# Side-chain changes in a minibinder against a DUF3368 protein

The target is a DUF3368 domain-containing protein from Gammaproteobacteria.

Target sequence: MTDQRLIISNTGQLITLEKMTDGYGFIRKLYDLILIPPTVLEELFQGQFVSAEAYLQHYAVADLLEVVEVNQKISPELEPLDIGEQEAIQLALQRGLPLLIEEEAGRTVARQLGVSISGIAGQVLKAFQENLLTAEEALNKLHELFTSRRINTRIYQGLVKTVRQKG

Starting binder sequence: DEALDILFDLGAVNGVQVFFNMYGGNLTERQRRIATQLAAQARTDEEIDELAEILRKHLPPEVAESILRKARAAR

This is the structural model for those sequences.
């Protein structure tokens, strides 16, 4: 059995990493591969790049992002969600892997289906607790998430206090 | 309430720890149920021991032990 650290992501969480200071560099400390369905890769490059290869080269993530095909059957509970979310959740369910997802409707359905979910703010805390980030680095990333409105004031203050109690 | 979804993503120990950092120990009935649900995510004896330390620090003994009993039973 390999000790590869794997996670699945939808488009929105990868866009959050694109917009963070060294976002993809940070997430590499936690995971060896991020598995994504083909629809997610398409959503990432369209409107920004001429091709998927251009996207992967620009962010230097060809060795991090792996495209994995989704089975033919999408669970009925997923029908109200965007196609990228449907496929990401379905892939996580089929592979028994955790999923990075931020949007509340998708998180709710994924949790109901038994998928282990997380968001980028939780990954920052995890990386700090695993000594992959210093307290300063973790606090800076939490502040970026707060100022970009990815987390509200209350969760931001709670996370900051938690980092400071251990650091 | 989006803040509460993030807590569940952190796992039992981290979720409970951040929860008390957000709300303190004077919990409403709803917040007590949330703390119970967060603690019930624990899967190992080590996690239960860590939760016990956090819960006993912030809550009256009777409340902390009630939550710990439910977390142990959920395993």
């Amino acid at each position: 059995m390999t000790d590869q650290r794997l996670i699945i992501s939808n488009t929105g969480q990868l866009i959050t990493l694109e917009k963070m200071t060294d976002g993809y560099g940070f997430i590499r400390k936690l995971y060896d591969l991020i598995l994504i369905p083909p629809t997610v890769l398409e959503e990432l490059f369209q409107g920004q790049f001429v091709s998927a290869e251009a996207y992967l080269q620009h962010y230097a993530v060809a060795d991090l992002l792996e495209v994995v095909e989704v089975n033919q059957k999408i669970s009925p509970e997923l029908e109200p969600l965007d196609i990228g979310e449907q496929e990401a959740i379905q892939l996580a369910l089929q592979r028994g892997l955790p999923l990075l997802i931020e949007e509340e409707a998708g998180r709710t359905v994924a949790r109901q289906l038994g998928v282990s979910i997380s968001g980028i703010a939780g990954q920052v805390l995890k990386a700090f607790q695993e000594n992959l980030l210093t307290a300063e680095e973790a606090l800076n990333k939490l502040h970026e998430l707060f100022t970009s409105r990815r987390i509200n004031t209350r969760i931001y203050q709670g996370l900051v206090k938690t980092v400071r109690q251990k650091g | 309430d989006e803040a509460l979804d993030i807590l569940f993503d952190l796992g039992a120990v981290n979720g409970v720890q951040v929860f008390f950092n957000m709300y303190g120990g004077n919990l409403t009935e709803r917040q007590r149920r949330i703390a119970t649900q967060l603690a019930a995510q624990a899967r190992t004896d080590e996690e239960i021991d860590e939760l016990a330390e956090i819960l006993r620090k912030h809550l009256p003994p009777e409340v902390a032990e009630s939550i710990l009993r439910k977390a142990r039973a959920a395993r």

All structures and outcomes here are predicted, and none rests on a measurement.

## 1. N21V

N21V gives a much lower predicted affinity than the starting design, which remains the template. In binder helix 2, N21 lies against target G158 and K161 and hydrogen-bonds to T162 and Q165. The valine variant cannot be placed reliably on the target. Valine's branched side chain cannot form these hydrogen bonds, which suggests that the amide helps anchor the helix.

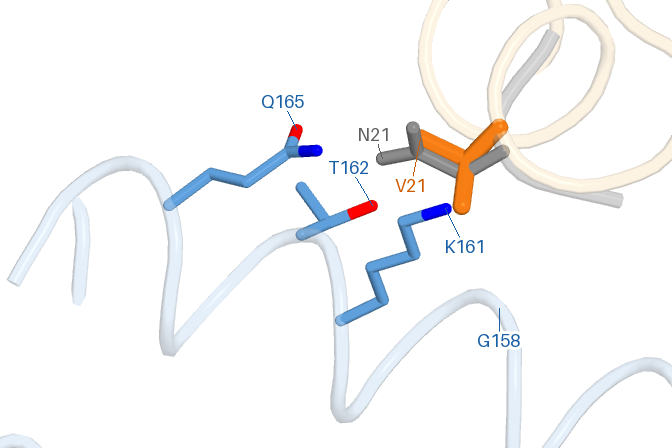
N21V, with the old side chain in gray, the new one in orange, and target G158, K161, T162 and Q165 in blue. Throughout, dashed lines are the polar contacts of just the one model drawn; the text counts only contacts that most of the models share.

## 2. D9T

D9T is favored by the calculation and enters the template. In binder helix 1, D9 forms salt bridges with target R107 and R111 and touches S118. Threonine gives up the salt bridges, rests against R107 and S118, and adds a backbone hydrogen bond to S118. Binder D5, F8 and L10 gain contacts with target E104, R111 and L159, respectively, so a closer fit of the helix may outweigh the lost charge pairing.

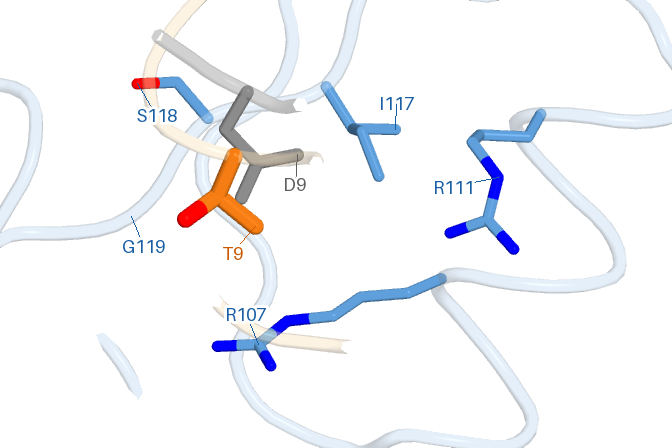
D9T beside target R107, R111 and S118.

## 3. R43Y

With R43Y, predicted affinity is much lower, and the mutation is dropped. Neither side chain at this binder loop position makes lasting contact with the target. Elsewhere, binder D5, L7 and F8 lose their respective contacts with target E104, I155 and R111, while binder E2 reaches target R107 and binder D5 meets target I117. The effect appears indirect, and the contacts do not reveal its cause.

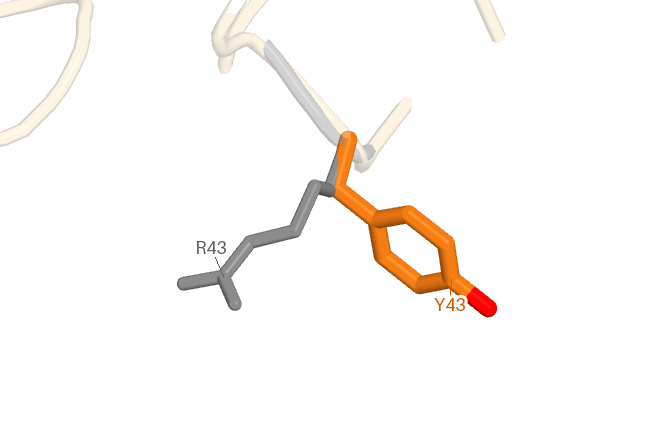
R43Y, with the old binder overlaid on the new pose and no target residue close enough to draw.

## 4. D5E+M22V+Y23V

Predicted affinity is higher for D5E+M22V+Y23V, which becomes the template. Binder D5 pairs with target R107 and R111 but sits near the like charge of E104; E5 retains only the R111 salt bridge. In binder helix 2, V22 preserves methionine's contacts with target R154 and I155, while V23 only grazes R154, against which tyrosine rests. Reduced repulsion or a more compact helix face could help, but the contributions cannot be separated.

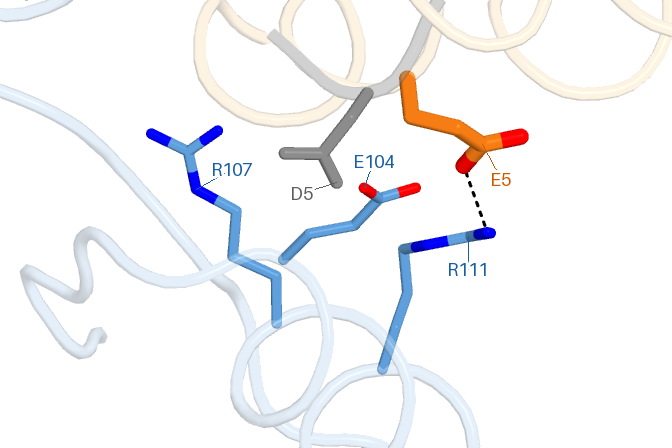
D5E beside target E104, R107 and R111.

## 5. V22W

The calculation strongly disfavors V22W, so valine stays. Binder V22 fits against R154 and I155 on a target helix, whereas the tryptophan variant has no dependable binding arrangement. Both valine and flexible methionine are accommodated here, suggesting that the rigid indole ring is too bulky.

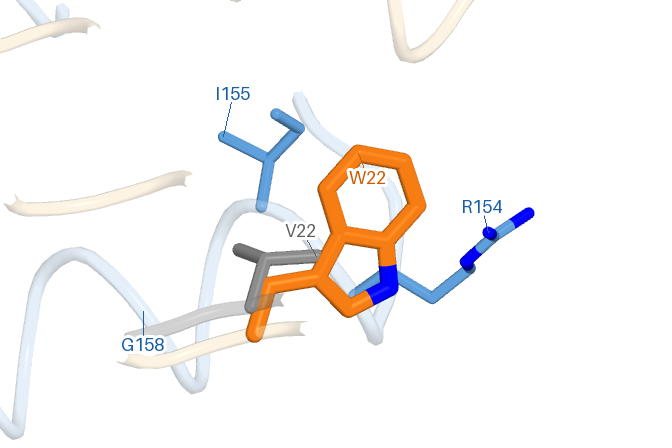
V22W beside target R154, I155 and G158.

## 6. I6V+F8Y+N14D

I6V+F8Y+N14D has a much lower predicted affinity and is not kept. Binder V6 retains contact with target I155 and adds I151. Binder Y8 leaves target R111 and only brushes R107 and I117. In binder helix 2, D14 still meets target L125 but exchanges the hydrogen bond to Q129 for a salt bridge with K166. Binder L10 also loses target L125. The new charge pair apparently fails to offset these losses, although no single mutation can be blamed.

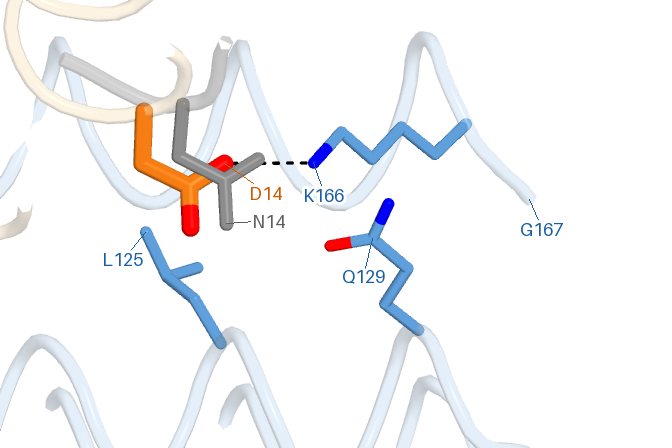
N14D beside target L125, Q129 and K166.

## 7. I6V+L7K+N14D

I6V+L7K+N14D is strongly disfavored by the calculation, leaving the template unchanged. In the template, binder I6 and L7 cover target I155, and binder N14 touches target L125 and hydrogen-bonds to Q129. The variant's placement is too uncertain to assign contacts. Putting charges beside nonpolar I155 and L125 may be costly. The preceding trial also contains I6V+N14D, so L7K need not be responsible.

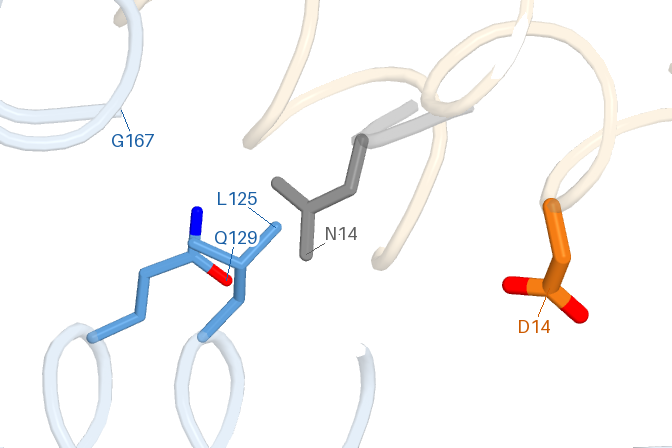
N14D near target L125 and Q129, with the variant overlaid on the earlier design's pose.

## 8. E2K+N14A+V22M

For E2K+N14A+V22M, predicted affinity is much lower, and the set is discarded. Binder E2 hardly reaches target E104, whereas K2 forms a salt bridge with it. Binder M22 contacts target R154 and I155, as valine does. Binder A14, however, loses the hydrogen bond to target Q129 and most contact with L125. That loss is a plausible cause, though the return to methionine may also matter.

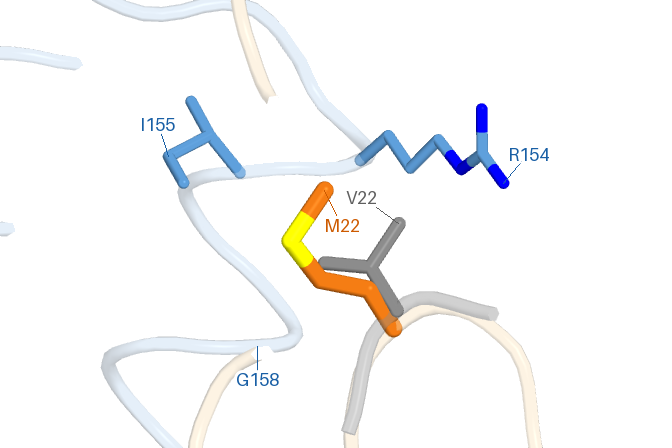
V22M beside target R154, I155 and G158.

## 9. A3D

A3D gives a much higher predicted affinity and is carried forward. Near the start of binder helix 1, alanine only skims target N152 and I155. Aspartate hydrogen-bonds to N152, in a target loop, and forms a salt bridge with R154, which binder D1 now also engages. Binder E5 switches from target R111 to R107 and approaches E104, while binder L7 draws away from target I155. The gain probably comes from giving the target's neighboring amide and positive charge a complementary carboxylate.

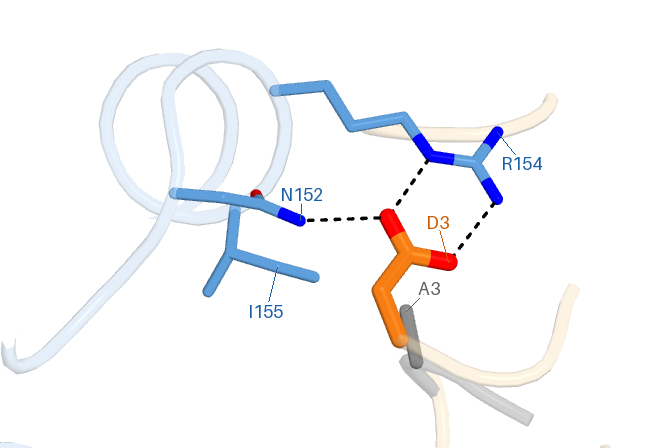
A3D beside target N152, R154 and I155.

## 10. L7M+Q17L+Q41L

The calculation strongly disfavors L7M+Q17L+Q41L, and the template stands. Binder M7, like leucine, makes only glancing contact with target I155. In binder helix 2, L17 settles against target T162, where glutamine lightly touches T162 and Q165. In binder helix 3, L41 loses glutamine's faint contact with target R111. Binder D1 also loses its salt bridge with target R154, and binder E2 nears the like-charged target E104. These indirect changes may outweigh the added nonpolar contact.

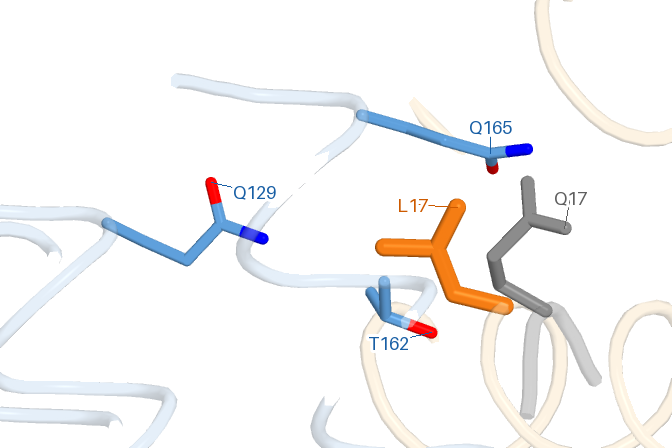
Q17L beside target Q129, T162 and Q165.

## 11. D1I+E5Y+L7I

Predicted affinity is much lower with D1I+E5Y+L7I, which is not retained. Binder D1 and E5 form salt bridges with target R154 and R107, respectively. In the variant, binder I1 scarcely reaches R154, binder Y5 lies along target R107, I117 and S118, and binder I7 loses leucine's marginal contact. The binder shifts, losing its D3 salt bridge and the packing of I6 and F8. The acidic residues may therefore help hold helix 1 in register.

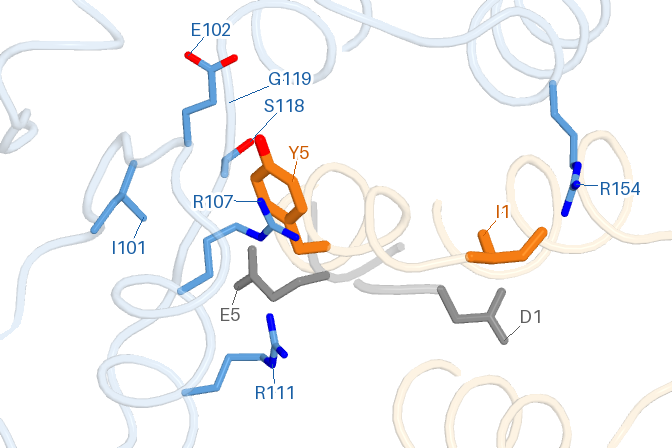
E5Y and D1I near target R107, R111, S118 and R154, with the old binder overlaid on the new pose.

## 12. F8W+N21K+V22F

F8W+N21K+V22F is strongly disfavored by the calculation and is set aside. In the template, binder F8 meets target R111, binder N21 hydrogen-bonds to target T162 and Q165, and binder V22 adjoins target R154 and I155. With all three enlarged, no trustworthy complex emerges. Loss of the amide at 21 and an aromatic ring at 22 echo trials 1 and 5, so either could contribute.

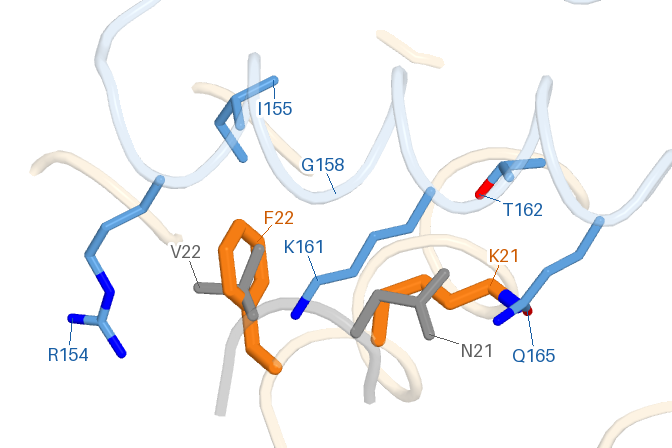
N21K and V22F beside target R154, I155, K161, T162 and Q165.

## 13. L4Q+E5F+N21H

L4Q+E5F+N21H yields a much lower predicted affinity, so the template is kept. Binder L4 is peripheral to target R154 and I155, whereas binder E5 pairs with target R107 and binder N21 bonds to target T162 and Q165. The variant's position on the target is unresolved. Phenylalanine removes a charge and histidine alters hydrogen-bond geometry, which may unsettle both interface helices at once.

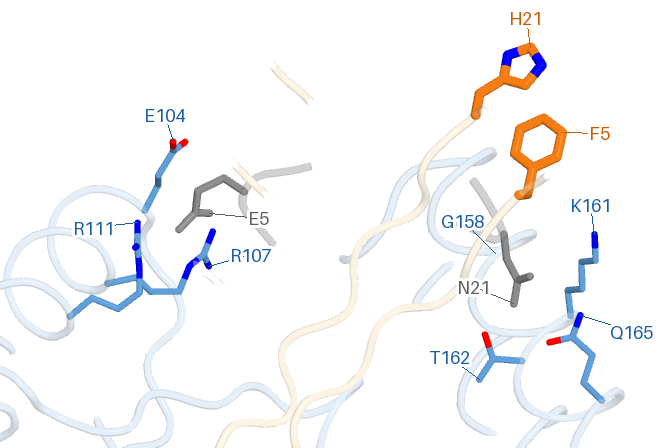
E5F and N21H near target E104, R107, T162 and Q165, with the variant overlaid on the earlier design's pose.

## 14. T9Y

With T9Y, predicted affinity is much lower, and threonine stays. Tyrosine keeps the contacts with target R107 and S118, including the backbone hydrogen bond, and adds I117. However, binder E5, F8 and L10 lose their packing against target E104, R111 and L159, the contacts that appear at these positions with D9T. The large ring probably prevents helix 1 from seating as closely.

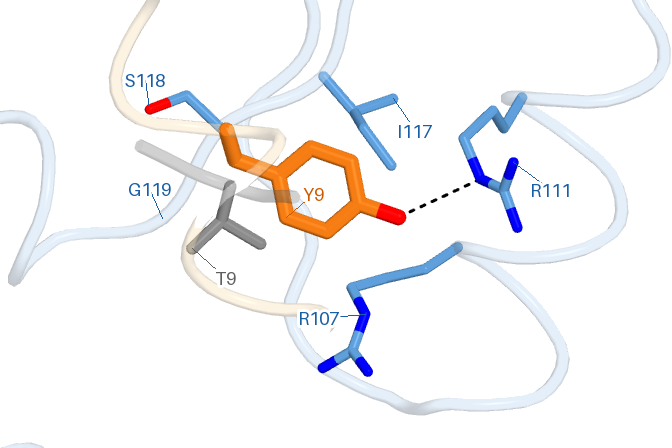
T9Y beside target R107, R111, I117 and S118.

## 15. F8Y

F8Y leaves predicted affinity essentially unchanged, and the template retains phenylalanine. Either ring on binder helix 1 lies against target R111, so the hydroxyl seems to add little. This suggests that the drop in trial 6 involves I6V or N14D, although the template there is different.

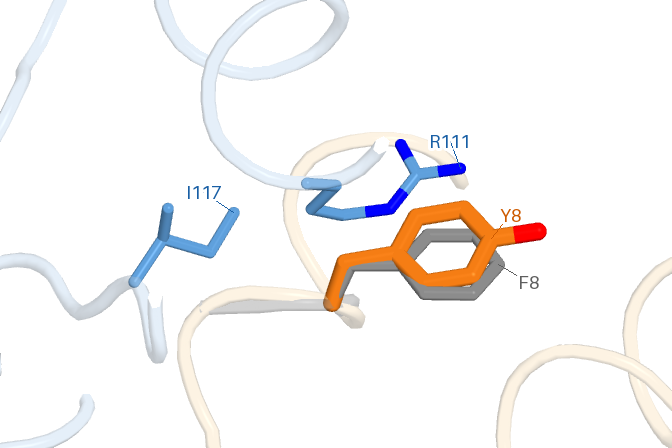
F8Y beside target R111 and I117.

## 16. N21Q

N21Q is disfavored by the calculation and is not adopted. Glutamine preserves the contacts with target G158 and K161 and the hydrogen bond to Q165, but loses the bond to T162. Its extra methylene probably misplaces the amide. The penalty is milder than for valine, consistent with partial retention of asparagine's hydrogen bonding.

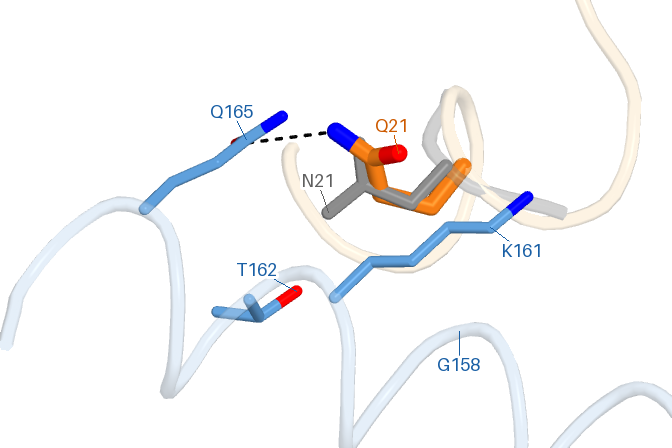
N21Q beside target G158, K161, T162 and Q165.

## Final design and target preferences

The best design carries A3D+D5E+D9T+M22V+Y23V. Its predicted affinity is much higher than that of the starting binder, and its interface is modelled with confidence.

Final binder sequence: DEDLEILFTLGAVNGVQVFFNVVGGNLTERQRRIATQLAAQARTDEEIDELAEILRKHLPPEVAESILRKARAAR

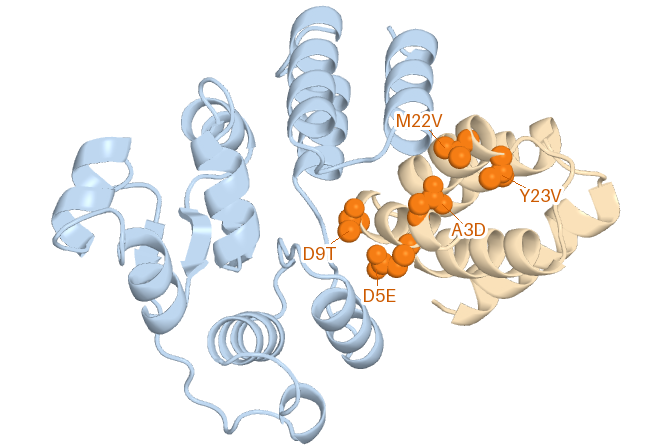
The final complex, with the target in pale blue, the binder in pale orange, and side chains that differ from the start as orange spheres.

Near the binder's N terminus, the predictions favor acidic side chains: D3 for target N152 and R154, supported by binder D1 and E5 facing target R154 and R107. Binder position 9 does best with small, neutral threonine against target S118, and position 8 accepts phenylalanine or tyrosine against target R111. Aliphatic binder residues I6, L10, V18 and V22 cover the target surface around L125, I155 and L159. On binder helix 2, the predictions favor N21 for hydrogen bonds to target T162 and Q165 and, less certainly, N14 for target Q129.

The calculation argues against replacing binder N21, even with glutamine, against large aromatic rings at binder positions 9 and 22, and against tyrosine at loop position 43. Added contacts are generally not favored when they come at the expense of the hydrogen bonds on helix 2 or the close seating of helix 1.